The target is a DNA ligase LigA-related protein from Eubacterium, possibly a single domain of it: MTVAEKIKQRRLQMIVHSAIYYILNDNIISDAQWSQWANELKVLQENYPETAAEVEYAEYFKDWDASTGFNLPINDEWALRKAEQLMKWRERSTSKRND

The starting design is a 72-residue minibinder: SEARRQRERFLRYREQLQAMVARAEAEGKSDEELGRLFAAFMKEVAREDGDAEILALLAHVFENLLKERRRQ

Co-folded model of the target and the binder:
């Protein structure tokens, strides 16, 4: 996975899981896991600033301090759809579907 | 910070909205009645705060609460 691909992955993770937390009032990952991914993203962006500027959502992450996802674009249609998709997958994974 | 205060205000409004929906459900209100309660709630939030980002997020919270209600 390239640095650019990793930055994109972590940005999408921060946005989608923040949408789950703030809008769906739920969570799939723990606060600790979210914070770990947020810090990894912060370090990647600090170490590769030119690459970070070229990856999607750069404007939202330019001055982002990794403390919260509240001000990320968590109400974008794709983010909400992805959040709902992940919630449905969790429901299928936790149901007795295989029982 | 300003972002932290904005987040705190949103969370307080979200709690109020969730309580309003829960109360309406306990009283057996229709979706139409709930929609009127939501419109009144949003009007009051707009008057008190007026933050467009908070208002937009609260609308999405309400939409999700309606989806959950329909699945029950």
């Amino acid at each position: 996975m390239t640095v650019a691909e990793k930055i994109k992955q972590r940005r999408l993770q921060m946005i989608v899981h923040s949408a789950i937390y703030y809008i769906l009032n739920d969570n799939i990952i723990s606060d600790a896991q979210w914070s770990q991914w947020a810090n990894e993203l912060k370090v990647l962006q600090e170490n590769y600033p030119e690459t970070a500027a070229e990856v999607e959502y750069a404007e939202y992450f330019k001055d982002w301090d990794a403390s919260t996802g509240f001000n990320l674009p968590i109400n974008d249609e794709w983010a909400l759809r992805k959040a709902e998709q992940l919630m449905k997958w969790r429901e299928r994974s936790t149901s007795k579907r295989n029982d | 910070s300003e972002a932290r205060r904005q987040r705190e205000r949103f969370l307080r409004y979200r709690e109020q909205l969730q309580a309003m929906v829960a109360r309406a459900e306990a009283e057996g209100k229709s979706d139409e009645e709930l929609g009127r309660l939501f419109a009144a709630f949003m009007k009051e939030v707009a008057r008190e705060d007026g933050d467009a980002e908070i208002l937009a997020l609260l609308a999405h919270v309400f939409e999700n609460l309606l989806k959950e209600r329909r699945r029950q």

The site combines helical and loop surfaces. On the target, Tyr21, Tyr22, Ile23 and Leu24 lie in a helix, followed by Asn25 in a loop. Another loop supplies Phe70 through Asn75, and Leu80 and Glu84 are helical again. The binder's first helix mainly faces target Tyr22 and Phe70, while its third runs past Ile23 toward Glu84.

Every structure and binding effect here comes from computation, not experiment. We compare each mutant with the template, meaning the best design so far.

## R14D

We begin with R14D, in the binder's first helix. Arg14 hydrogen-bonds to the backbone of target Tyr21 and Tyr22 and rests against Asn25. The substitution is predicted to impair binding severely, and the mutant cannot be placed reliably on the target. Arginine donates hydrogen bonds to backbone carbonyls, whereas a short, negative aspartate probably can neither reach nor satisfy them.

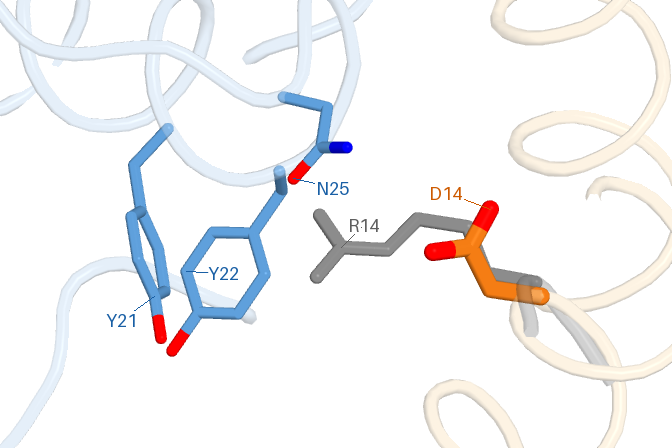
R14D laid onto the template's pose near target Tyr21, Tyr22 and Asn25, with the old side chain gray, the new one orange and the target's residues blue. Each close-up shows one of several predicted models, with close polar atoms joined by dashes; a bond that most other predictions lack is treated as absent in the text.

## R14W

R14W puts a large aromatic where arginine meets that same backbone. Predicted binding is greatly reduced, with no dependable pose. Tryptophan has a hydrogen-bond donor, but its rigid ring likely cannot present it as arginine's flexible chain does.

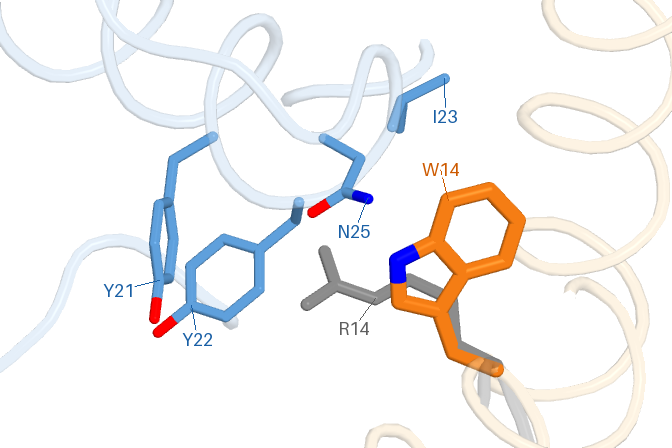
R14W laid onto the template's pose near target Tyr21, Tyr22, Ile23 and Asn25.

## L57Q

Now to the binder's third helix and L57Q. Leu57 nestles among target Ile23, Phe70, Ile74 and Asn75. This mutant is predicted to bind far more weakly, and its placement is uncertain. The patch is mostly hydrophobic, so burying a polar amide there is probably costly.

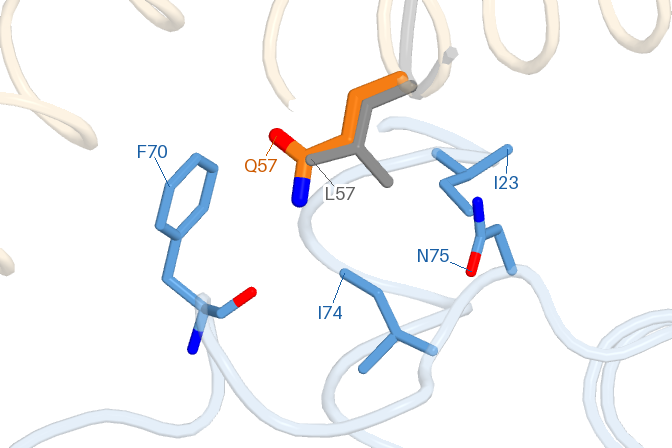
L57Q laid onto the template's pose among target Ile23, Phe70, Ile74 and Asn75.

## H60Y

One turn along, H60Y enlarges the binder's His60, which lies against target Ile23, Asn75 and Leu80. The mutant is inferior by the score. Tyrosine touches the same neighbours, so the contacts do not explain the drop.

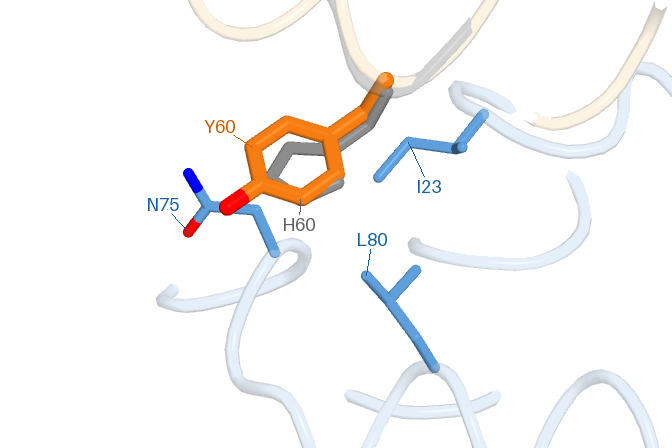
H60Y with target Ile23, Asn75 and Leu80.

## F10M

Back in the first helix, F10M replaces a ring that sits against target Tyr22 and Phe70. This is predicted to diminish binding sharply, leaving no trustworthy pose. Methionine is hydrophobic too, but a flexible chain probably cannot match the flat face that phenylalanine offers these aromatics.

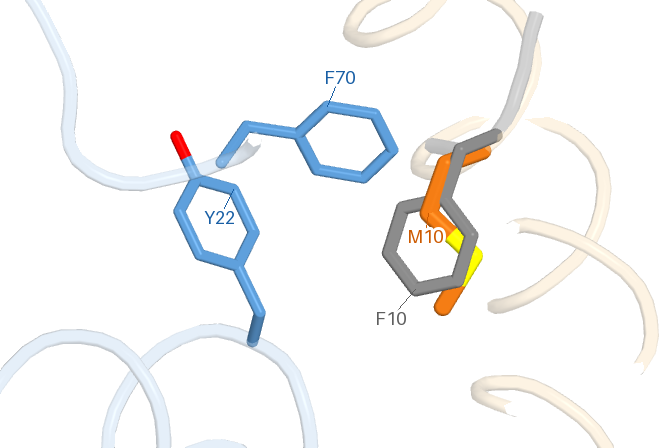
F10M with target Tyr22 and Phe70.

## L57I

L57I moves the branch point of the binder leucine that touches target Ile23, Phe70, Ile74 and Asn75. Predicted binding is improved, and the mutant becomes our template. Ile57 keeps those partners, and the binder's Ile54 now reaches Phe70 as well. A different shape with the same hydrophobic character may let the helix settle more snugly.

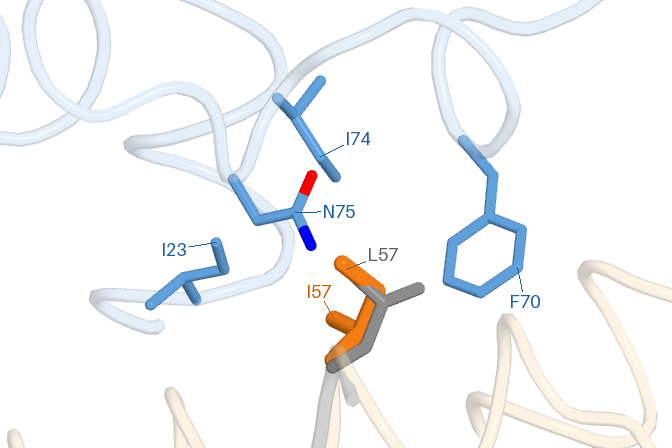
L57I among target Ile23, Phe70, Ile74 and Asn75.

## R7H

Next is R7H, in the first helix. In this template, Arg7 leans on target Tyr22 and hydrogen-bonds to it. The mutant is predicted to bind more tightly, so we carry His7 forward alongside Ile57.

Histidine retains the hydrogen bond and lies against Tyr21, Tyr22 and Thr68. Elsewhere, binder Leu11 loses touch with Tyr22, and binder Arg71 loses a salt bridge to target Glu91. The broader packing of a compact, polar ring appears to outweigh those losses.

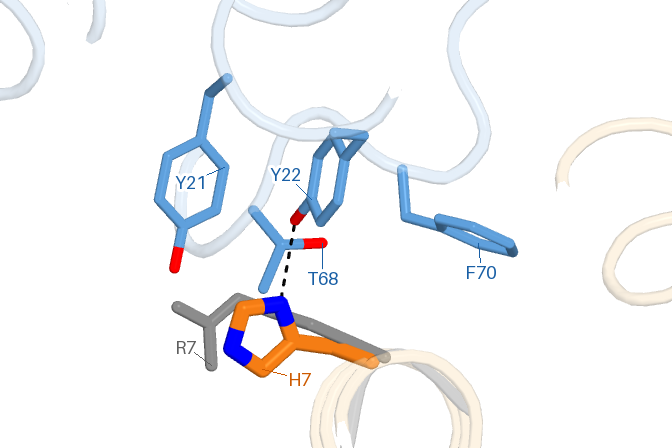
R7H with target Tyr21, Tyr22, Thr68 and Phe70.

## R14Y

With R14Y we return to the binder's Arg14, which now hydrogen-bonds to target Asn25 as well as to the backbone of Tyr21 and Tyr22. Predicted binding is much reduced, and no convincing pose emerges. A hydroxyl on a stiff ring probably cannot reproduce arginine's spread of hydrogen bonds.

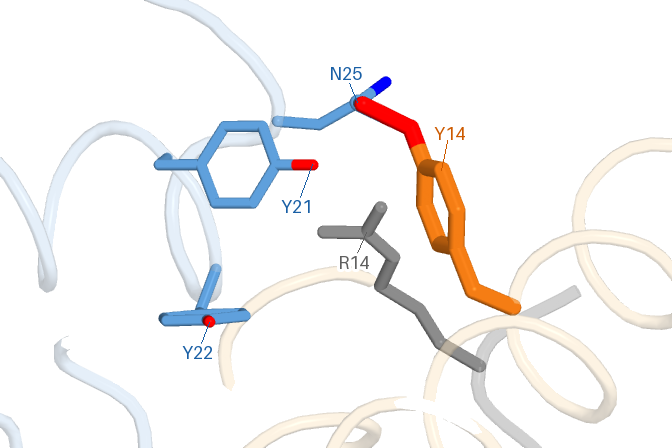
R14Y with target Tyr21, Tyr22 and Asn25.

## R14V

R14V offers that same target backbone, and Asn25, a small hydrophobic side chain in place of arginine. The mutant is far inferior by the score, and its position on the target is unresolved. Valine is short and has no side-chain donor, so it presumably leaves those polar groups without a partner.

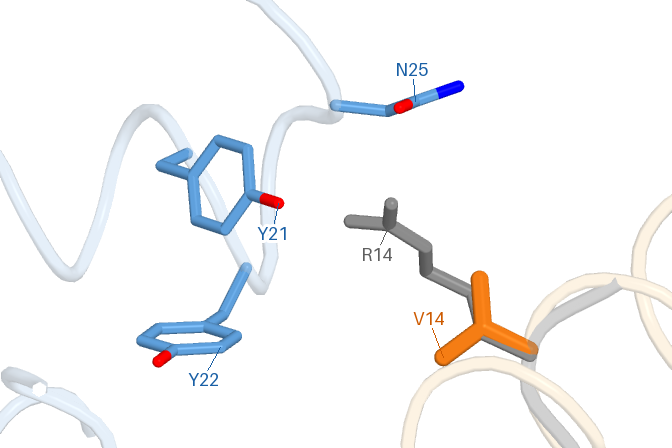
R14V laid onto the template's pose near target Tyr21, Tyr22 and Asn25.

## N64D

Farther along the binder's third helix, N64D adds a negative charge where Asn64 touches target Leu24. The substitution is predicted to impair binding. Aspartate keeps that contact, but sits close to target Glu84, and repulsion between the acids is the likely cost.

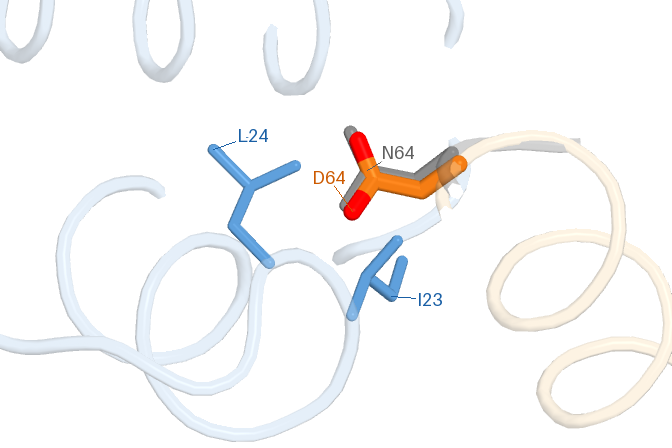
N64D with target Ile23 and Leu24.

## N64L

N64L instead makes the asparagine beside target Leu24 hydrophobic. This mutant is predicted to bind much more weakly. Leucine only grazes Ile23, Leu24 and Glu84, so a hydrophobic neighbour does not guarantee good packing. Taken with the aspartate, this suggests that the spot suits a small, neutral, polar group.

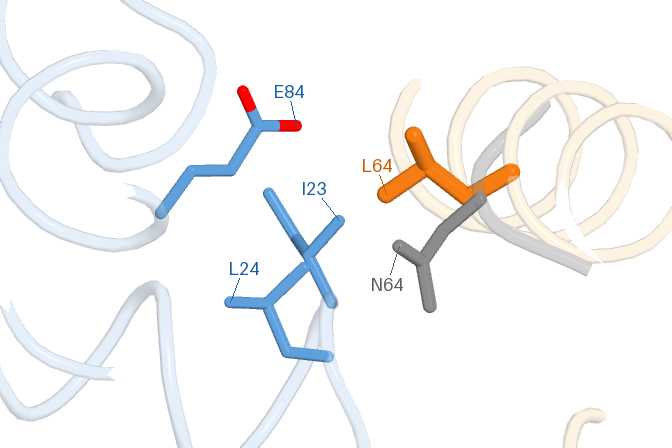
N64L with target Ile23, Leu24 and Glu84.

## R14W on the current template

Here R14W is made with His7 and Ile57 in place, removing arginine's hydrogen bonds to target Asn25 and the backbone of Tyr21 and Tyr22. Once more, it is predicted to diminish binding greatly, and the pose is unreliable. The other substitutions do not seem to relieve the need for a long, flexible donor.

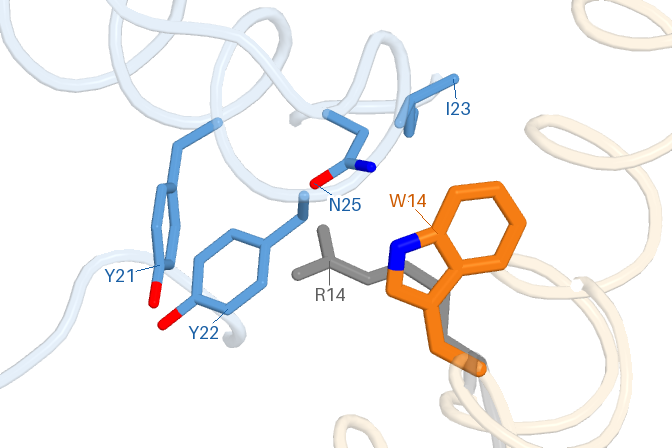
R14W laid onto the current template's pose near target Tyr21, Tyr22, Ile23 and Asn25.

## I57W

I57W brings a much larger side chain to the binder position surrounded by target Ile23, Phe70, Ile74 and Asn75. Predicted binding is drastically reduced, with no credible placement. Tryptophan is probably too bulky. Since glutamine also fares poorly, size and hydrophobicity both appear to matter here.

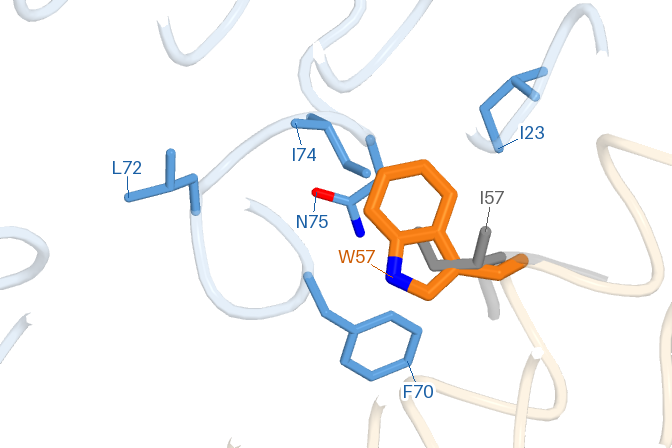
I57W with target Ile23, Phe70, Leu72, Ile74 and Asn75.

## H7F

H7F exchanges one ring for another. The binder's His7 contacts target Tyr21, Tyr22 and Thr68, with a hydrogen bond to Tyr22. The mutant is predicted to bind far more weakly, and the model cannot settle on a pose. Arginine and histidine both make that hydrogen bond and phenylalanine cannot, which may account for the difference.

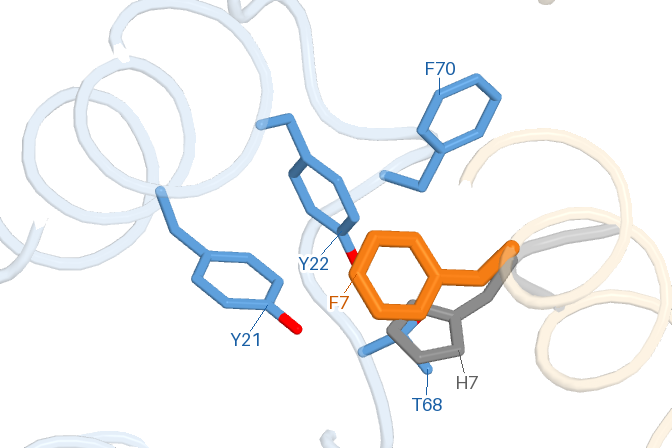
H7F laid onto the template's pose near target Tyr21, Tyr22, Thr68 and Phe70.

## E53D

In the binder's third helix, E53D shortens Glu53, which in this template hydrogen-bonds to target Asn71. Predicted binding is essentially unchanged, and we keep the template. Aspartate gives up the hydrogen bond and merely brushes Phe70 and Asn71, suggesting that the bond contributes little overall.

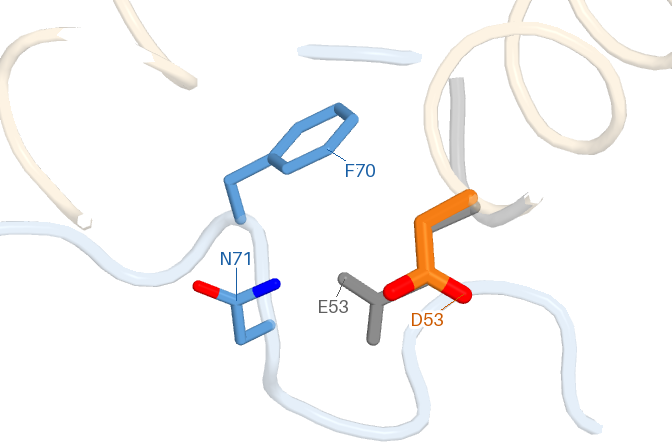
E53D with target Phe70 and Asn71.

## E53R

E53R reverses the charge of that same glutamate, the partner of target Asn71. This is predicted to boost binding, and the mutant becomes the template. Arg53 hydrogen-bonds to the backbone of target Phe70 and Leu72, lies along Phe70, and hydrogen-bonds to Asn75 too. Its reach and its donors likely let it engage loop carbonyls that neither acid can satisfy.

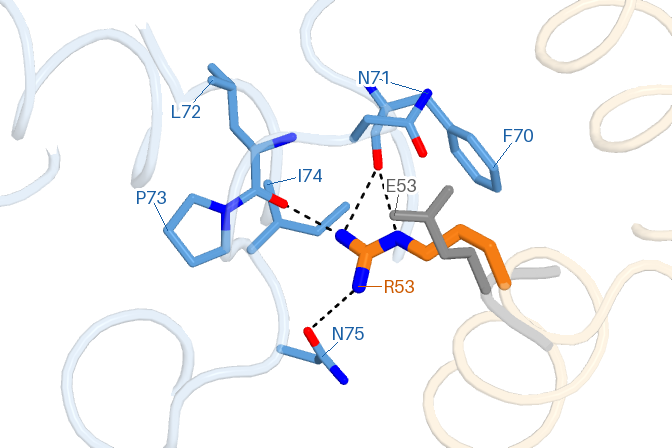
E53R beside target Phe70, Asn71, Leu72, Pro73, Ile74 and Asn75.

## The resulting design

The best design overall carries R7H, E53R and L57I. It is far superior to the starting design by the score, and its interface is predicted with confidence.

Its sequence is: SEARRQHERFLRYREQLQAMVARAEAEGKSDEELGRLFAAFMKEVAREDGDARILAILAHVFENLLKERRRQ

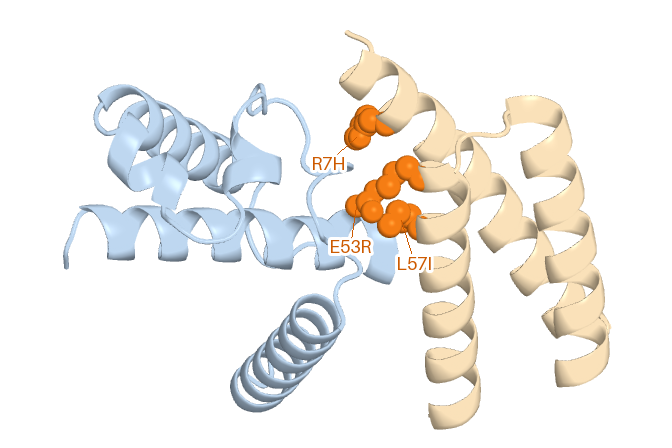
The whole final complex, with the target pale blue, the binder pale orange and the side chains that differ from the start as orange spheres.

## What this target wants

The predictions favor a hydrophobic core flanked by well-placed hydrogen bonds. At the core, binder position 10 wants an aromatic ring against target Tyr22 and Phe70, with phenylalanine well ahead of methionine. Position 57 wants a medium-sized aliphatic side chain among target Ile23, Phe70 and Ile74, with isoleucine ahead of leucine and both far ahead of glutamine or tryptophan.

Around that core, the predictions favor arginines at binder positions 14 and 53, each reaching the target's backbone. Position 7 does best with histidine, which both packs and hydrogen-bonds at target Tyr22. Histidine is preferred to tyrosine at 60, and neutral asparagine is preferred at 64. Binder Gln6, Ile54 and Val61 also contact the target, and Lys67 forms a salt bridge with its Glu84, though none of these is tested by substitution.

The changes to avoid, on these predictions, are replacing Arg14 with an acidic, aromatic or small hydrophobic residue, losing the polar group at 7, putting polarity or bulk at 57, and placing either leucine or a negative charge at 64, near the target's Glu84.